The target is ribosomal protein L29 from Bacillaceae, or a domain of it.

Target sequence: MNKSLILLDIQTLNNELSNNRKRSIKIIKRLQQEPTNLMLKRRLKKIKLDNENISKKQHELWKLYKEK

Starting antibody Fv, with heavy (H:) and light (L:) chains each numbered sequentially: VH: QVQLVQSGAEVKKPGSSVKVSCKASGGSISNHPVSWVRQAPGQGLEWMGWILPLVSLPNYAQKFQGRVIITADESSNTAYMELNSLKSEDTAVYYCAKKYGFDVDASPDDEERNVDIWGQGTMVTVSS VL: DIVLTQTPLSLPVSLGDQASISCRSSQSLLDDDGDYYLHWYLQKPGQSPKLLIYKASNRASGVPDRFSGSGSGTDFTLKISRVEAEDLGVYFCSQRSLEEPSTFGAGTKLELK

The two are predicted to dock like this:
């Protein structure tokens, strides 16, 4: 995989994080009004796991970039 | 009360990468955003990005998208900023700062939301 | 990205003078809560920046009352009623919202004539 394809994949993952940012902000604003809403807390945990997986993929892509 | 301690100065070659750490003490990093800001010698402040550790959610300045990775490790209470494909223009002091205002468990009027704490800075020099 | 334009870039003063620093934003900084997410920092040589004013007009803890912030929409001002030697340094405005990338003004150096 050449370096420019690796950078494109990293940018795609940044776009996924941007979408998750918008969702998280909406949920966090609602939790400030509904602090005991367990469904909203569960949705944040799911987003956290997704963001952690995306960050892990980005780290591996940067490792691959350095090796080339 | 809360303190941010950064890793030591680094000298790097162009094309390499650097990873700066920012360890919190006296409080958890999980509940507030952690920002990364740099300052080239004799220049102004330049925001690079931030992370909300609560949801492991980074946000990057457009200039650094594709080159920067900001992460947090709650078990070590440490945030990280990795900058890749270094150029001489990346020579700067890099700061972490605790961003106020975004705590799920605090009231909107909580004074802790207004605290702004900066690390001591990490000098990164990029030269041949 | 939101552009912040500071004027002046250099502001020579005598001690005891009143000083005024302007920050203009390329977009309104009013958030949904009715707050302006424009902040002011002072950086002294060899130190990290320190927050002076948050949300346009609120003094941070420990900041003397000779510092005041004002403004709305796109136009913001930091005033120092009587400059003291400890006030010398570089002043930055910053916008820091959760929905937009943060940015800084270029800085205003407050220095003795």
């Amino acid at each position: 995989m050449n370096k420019s394809l690796i950078l494109l994949d990293i940018q795609t993952l940044n776009n996924e994080l941007s979408n998750n940012r918008k969702r998280s902000i909406k949920i966090i604003k609602r939790l400030q009004q509904e602090p005991t809403n367990l469904m909203l807390k569960r949705r944040l945990k799911k987003i956290k796991l997704d963001n952690e997986n995306i960050s892990k993929k980005q780290h591996e892509l940067w490792k691959l970039y350095k090796e080339k | 009360q809360v303190q941010l301690v950064q890793s030591g100065a680094e000298v790097k070659k162009p094309g390499s990468s650097v990873k700066v750490s920012c360890k919190a003490s006296g409080g958890s990093i999980s509940n507030h955003p952690v920002s990364w800001v740099r300052q080239a010698p004799g220049q102004g402040l330049e925001w690079m990005g931030w992370i909300l550790p609560l949801v492991s959610l980074p946000n990057y300045a457009q200039k650094f998208q594709g080159r920067v990775i900001i992460t947090a490790d709650e078990s070590s209470n440490t945030a990280y900023m990795e900058l890749n494909s270094l150029k001489s223009e990346d020579t700067a002091v890099y700061y972490c700062a605790k961003k106020y205002g975004f705590d799920v468990d605090a009231s909107p009027d909580d004074e802790e939301r207004n605290v702004d704490i900066w690390g001591q800075g990490t000098m990164v020099t990029v030269s041949s | 990205d939101i552009v912040l334009t500071q004027t002046p870039l250099s502001l020579p003063v005598s001690l005891g003078d009143q000083a005024s620093i302007s920050c203009r934003s390329s977009q309104s900084l009013l958030d949904d809560d009715g707050d302006y997410y424009l902040h002011w920092y002072l950086q002294k040589p060899g130190q990290s920046p320190k927050l002076l004013i948050y949300k346009a007009s609120n003094r941070a803890s420990g900041v003397p009352d000779r510092f005041s912030g004002s403004g709305s929409g796109t136009d913001f001002t930091l005033k120092i009623s009587r400059v003291e030697a400890e006030d010398l340094g570089v002043y930055f405005c910053s916008q820091r919202s959760l929905e937009e990338p943060s940015t800084f003004g270029a800085g205003t150096k407050l220095e003795l004539k």

All structures and binding effects described here are computed predictions, not measurements.

In the H:L57Q variant, predicted recognition of the target is far better than in the starting design. In CDR-H2, H:Leu57 packs against Asn20 and Arg21 (residues without a prefix belong to the target). Glutamine keeps this packing and adds hydrogen bonds to Ser24, Asn51 and the backbones of Leu17 and Arg21. Its amide can both donate and accept hydrogen bonds, which probably suits this polar site better than a hydrocarbon side chain. Elsewhere, the H:Ser56 backbone bonds to Asn51, H:Gln65 meets Asn14 and H:Ser85 meets Trp62, while H:Val104 loses Leu31. This variant becomes the working design, the basis for further edits and comparisons.

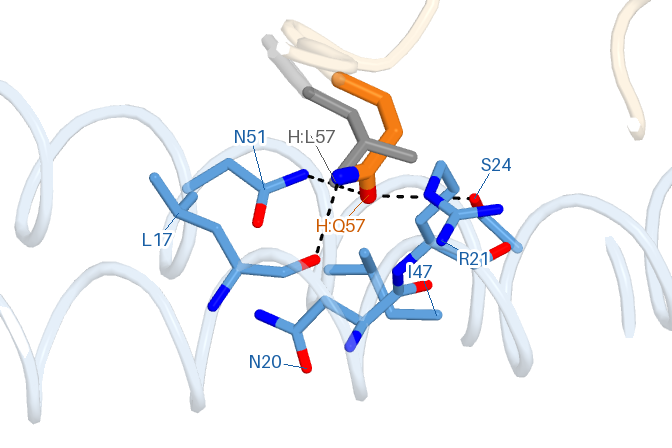
H:L57Q among target Leu17, Asn20, Arg21, Ser24, Ile47 and Asn51, with the old side chain gray, the new one orange and target residues blue. Each close-up shows one of several predicted models, with close polar atoms joined by dashes; some don't hold up in repeat predictions, and the text doesn't count them.

The H:P108A + H:R113Y + L:R96Y variant has higher predicted affinity than the working design. None of these CDR-H3 and CDR-L3 positions makes steady contact with the target before or after. New packing appears elsewhere, with H:Trp50 against Arg21 and H:Tyr60 against Asn14. The effect may be indirect, through loop shape or the removal of positive charge facing a basic target, and cannot be assigned to any one edit. All three are carried forward.

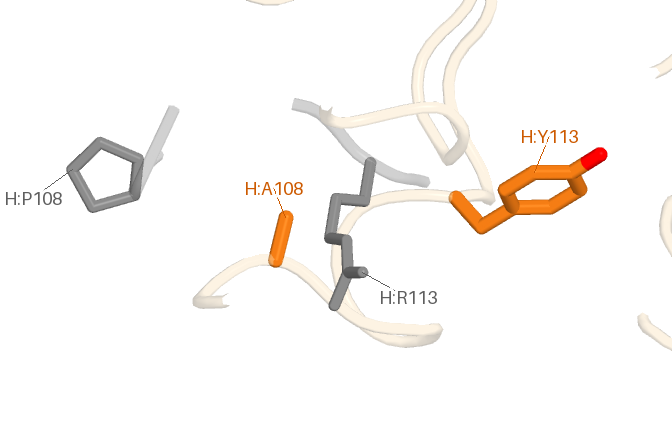
H:P108A and H:R113Y, with the old binder laid onto the new pose and no target residue near enough to draw.

For H:S56N, the predicted change in binding is a decrease. Asparagine preserves the backbone hydrogen bond from this CDR-H2 position to Asn51 and the packing on Glu52, but loses serine's hydrogen bond to Glu52. H:Val104 also leaves Ile28. The short hydroxyl seems better placed for the carboxylate than the larger amide, and serine is retained.

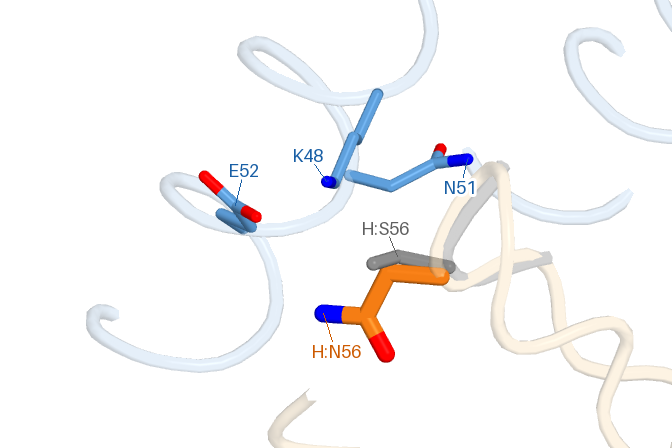
H:S56N beside target Lys48, Asn51 and Glu52.

With L:Y37R, modelled recognition improves over the working design. Neither tyrosine nor arginine at this CDR-L1 position touches the target steadily, so the contacts do not explain the gain. The edit joins the working design.

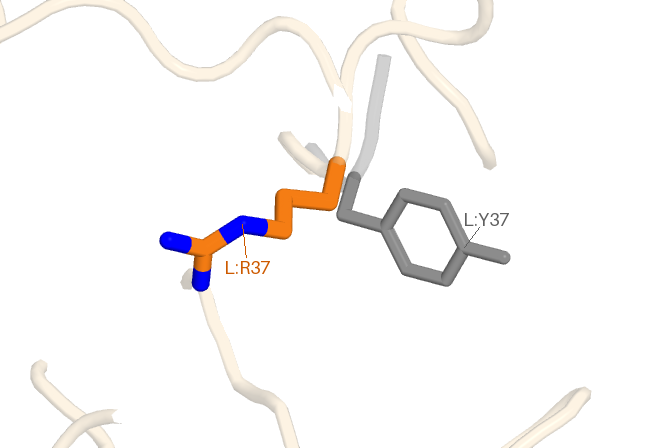
L:Y37R, with no target residue near enough to draw.

In the H:A106R variant, predicted recognition is essentially intact. H:Ala106 in CDR-H3 packs against Gln32, whereas arginine finds no steady partner. The alanine contact therefore appears to contribute little. The edit is not adopted.

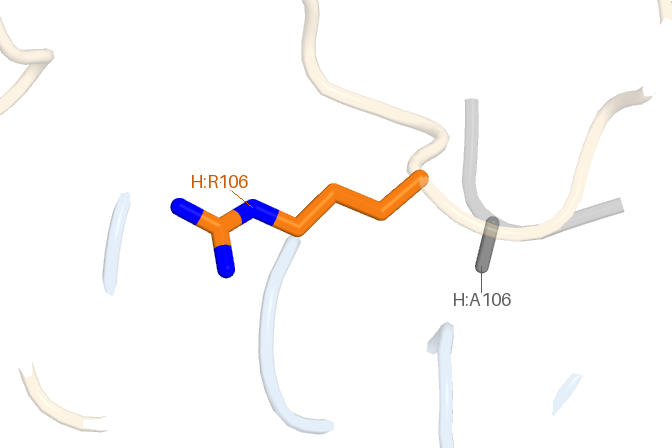
H:A106R, with the old binder laid onto the new pose and no target residue near enough to draw.

The H:Q57G variant falls far below the working design in predicted affinity. Glycine gives up glutamine's hydrogen bonds and packing, leaving only a faint contact with Asn51. The pose shifts: H:Leu54 meets Ile28, H:Val55 meets Ser24 and the H:Asp103 backbone bonds to Gln32. Meanwhile, H:Ser56 loses its backbone bond to Asn51 and its packing on Glu52, and H:Pro58 leaves Leu17. The glutamine side chain appears to anchor the loop, and it stays.

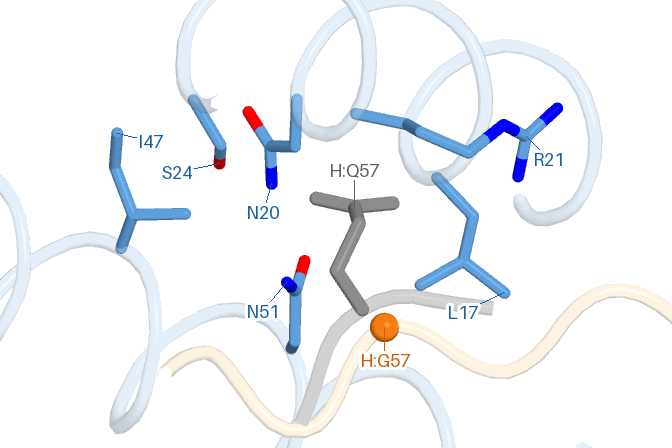
H:Q57G among target Leu17, Asn20, Arg21, Ser24, Ile47 and Asn51.

For H:S56R, the computed effect on binding is a large decrease. Arginine forms a salt bridge with Glu52 and packs against Glu52 and Lys48, but this brings its positive charge close to that of Lys48. Serine's backbone bond to Asn51 is lost, as is the H:Gln65 backbone bond to Asn14. Bulk and repulsion plausibly outweigh the new salt bridge, and the edit is dropped.

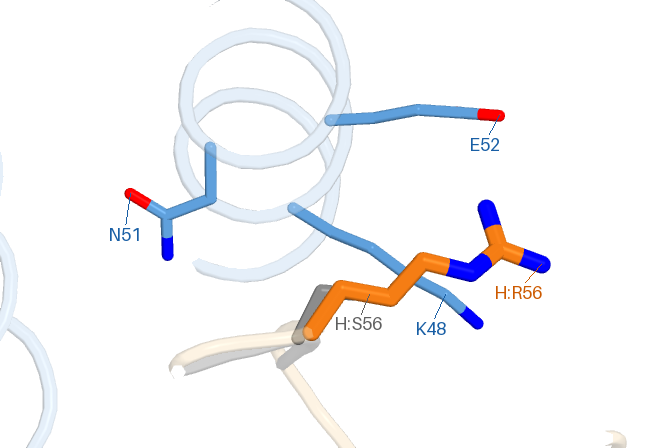
H:S56R beside target Lys48, Asn51 and Glu52.

With H:P58I + H:V104A + L:L98F, predicted recognition is far poorer than in the working design. Beforehand, H:Pro58 in CDR-H2 packs on Leu17, H:Val104 in CDR-H3 grazes Ile28 and Gln32, and L:Leu98 in CDR-L3 packs on Ile25. The variant cannot be placed on the target with confidence, so its contacts are unknown. Each edit reshapes a nonpolar side chain, but their effects cannot be separated, and none is kept.

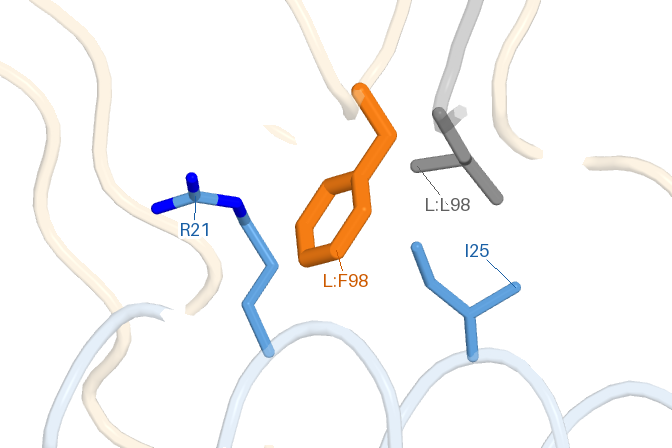
L:L98F, one of the three edits, beside target Arg21 and Ile25.

In the H:P58W variant, recognition is predicted to be much poorer. Tryptophan loses proline's packing on Leu17 and only brushes Ser55. The binder shifts, bringing H:Leu54 onto Ile28 and Leu44 and H:Val55 onto Ser24. H:Ser56 loses its hydrogen bonds to Asn51 and Glu52, and H:Gln57 no longer packs on Asn20. The indole may be too large for the site, or the loop may depend on proline's constrained backbone. Proline is retained.

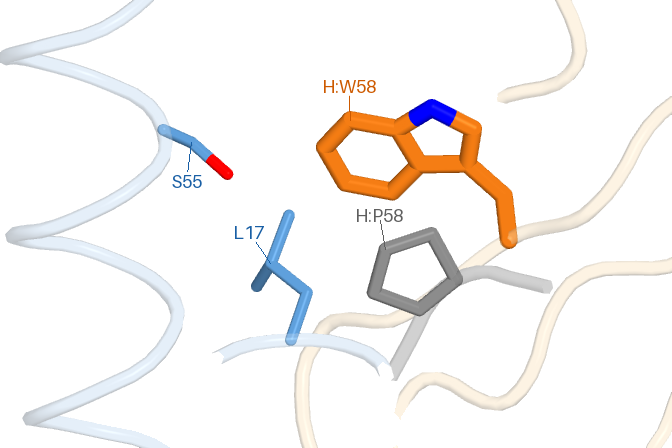
H:P58W with target Leu17 and Ser55.

The H:S56R + H:V104P + L:E99R variant shows a large drop in predicted affinity and has no reliable pose. The edits replace the serine that bonds to Asn51 and Glu52, the valine that grazes Ile28 and Gln32, and the CDR-L3 glutamate that pairs with Lys29. Since H:S56R alone causes a large predicted loss, this result says little about the other two edits. The set is discarded.

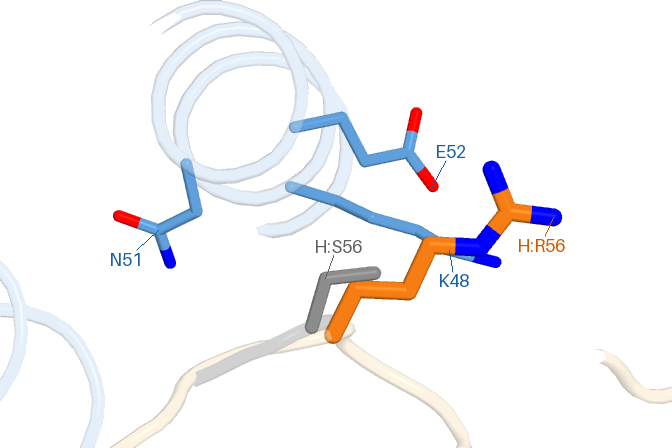
H:S56R beside target Lys48, Asn51 and Glu52, with the three-edit variant laid onto the earlier design's pose.

For H:S56D, the predicted change in binding is a steep decrease, and the model finds no dependable pose. Aspartate would put a carboxylate where the serine hydroxyl bonds to Glu52, making charge repulsion a likely cause. Together with the asparagine and arginine results, this suggests a need for a small, neutral hydrogen-bond donor. Serine stays.

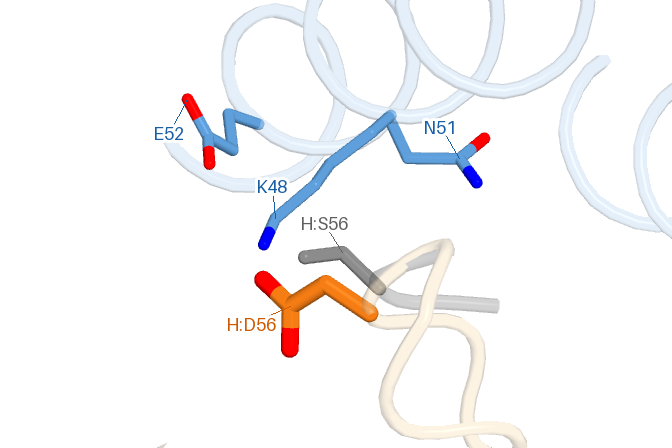
H:S56D beside target Lys48, Asn51 and Glu52.

With H:Q57L, which restores the starting residue, modelled recognition is far poorer than in the working design. Leucine packs on Arg21 but loses the Asn20 contact and all of glutamine's hydrogen bonds. The H:Gln65 backbone bond to Asn14 also disappears. Because the two side chains are similar in size, the difference points to the amide rather than to filling space alone. Glutamine is retained.

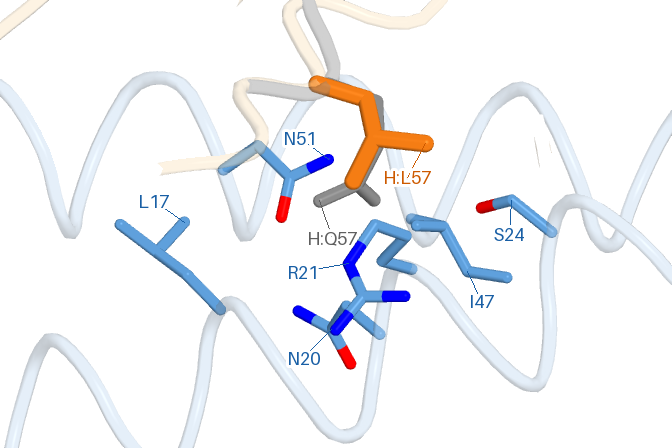
H:Q57L among target Leu17, Asn20, Arg21, Ser24, Ile47 and Asn51.

In the L:E99R variant, predicted recognition is poorer. The charge reversal removes the salt bridge between L:Glu99 and Lys29, and arginine makes only marginal contact with Arg21. This basic patch appears to prefer an acidic partner, so glutamate stays.

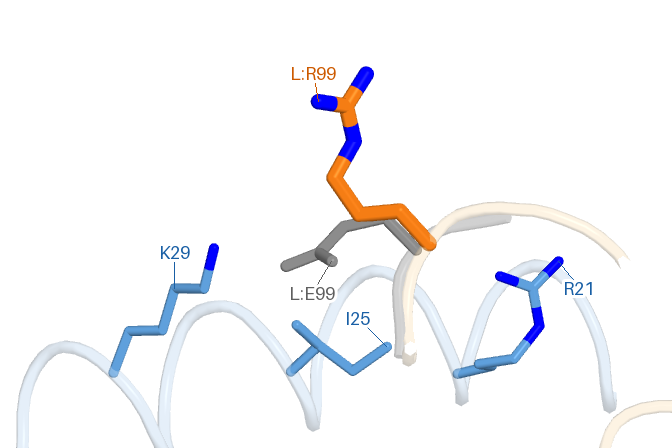
L:E99R near target Arg21, Ile25 and Lys29.

The H:A106H variant roughly matches the working design in predicted affinity. Alanine's packing on Gln32 gives way to a glancing histidine contact. As with arginine, the position seems to accommodate a larger side chain without benefiting from it. The edit is not adopted.

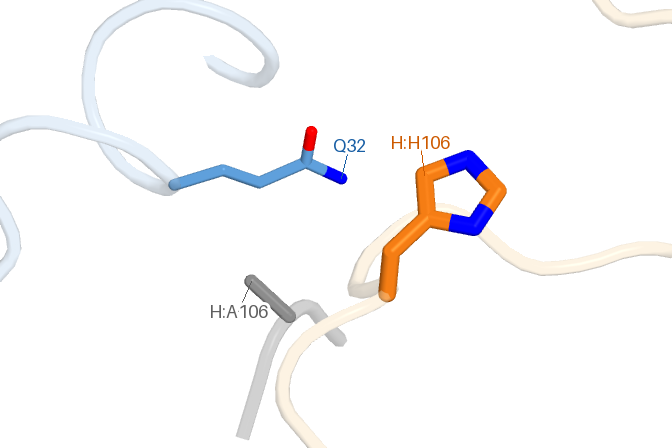
H:A106H beside target Gln32.

For L:L98V, the computed change in binding is negligible. Valine packs against Ile25 as leucine does, suggesting that the shorter aliphatic side chain suffices for this hydrophobic contact. The working design keeps leucine.

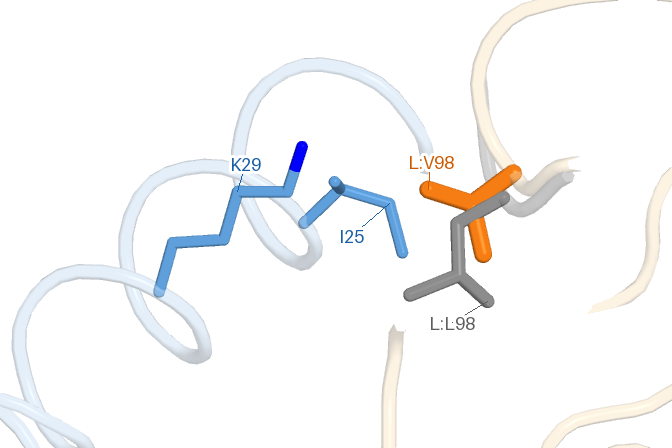
L:L98V near target Ile25 and Lys29.

The best design overall carries H:L57Q + H:P108A + H:R113Y + L:Y37R + L:R96Y. It has a confidently modelled interface and is predicted to bind far better than the starting design.

Final sequence: VH: QVQLVQSGAEVKKPGSSVKVSCKASGGSISNHPVSWVRQAPGQGLEWMGWILPLVSQPNYAQKFQGRVIITADESSNTAYMELNSLKSEDTAVYYCAKKYGFDVDASADDEEYNVDIWGQGTMVTVSS VL: DIVLTQTPLSLPVSLGDQASISCRSSQSLLDDDGDYRLHWYLQKPGQSPKLLIYKASNRASGVPDRFSGSGSGTDFTLKISRVEAEDLGVYFCSQYSLEEPSTFGAGTKLELK

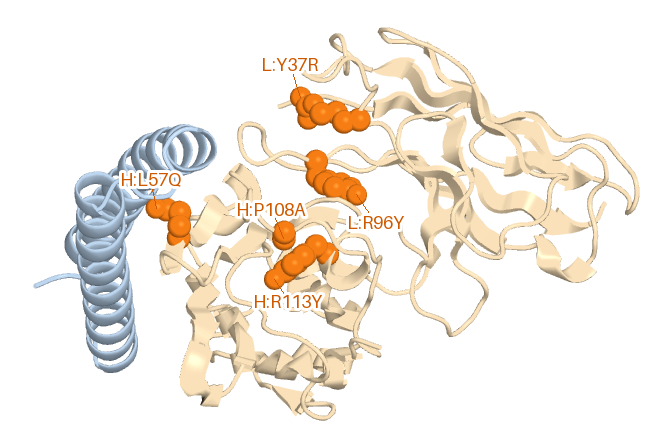
The final complex, with the target pale blue, the binder pale orange and side chains that differ from the start shown as orange spheres.

The predictions favor a binder that meets this helical target with a closely fitted CDR-H2. They call for glutamine at H:57, bonding to Ser24, Asn51 and the backbones of Leu17 and Arg21. On either side, they favor a small hydroxyl at H:56 for Glu52 and proline at H:58 against Leu17. In CDR-L3, an acidic residue at L:99 suits Lys29, and either leucine or valine at L:98 serves Ile25. H:106 tolerates alanine, arginine or histidine.

Other contacts support the modelled interface but are not probed by edits. H:Trp50 and H:Asn59 engage Arg21, and H:Val55 engages Leu44 and Asn51. In the framework, H:Tyr60 and H:Gln65 meet Asn14, H:Glu74 pairs with Lys48, H:Glu82 bonds to His59, and H:Ile69, H:Asn84 and H:Ser85 pack on Trp62. The retained edits outside the contact surface also improve predicted binding, for reasons that remain uncertain.

The predictions disfavor larger or charged side chains at H:56, leucine or glycine at H:57, tryptophan at H:58, and a positive charge at L:99.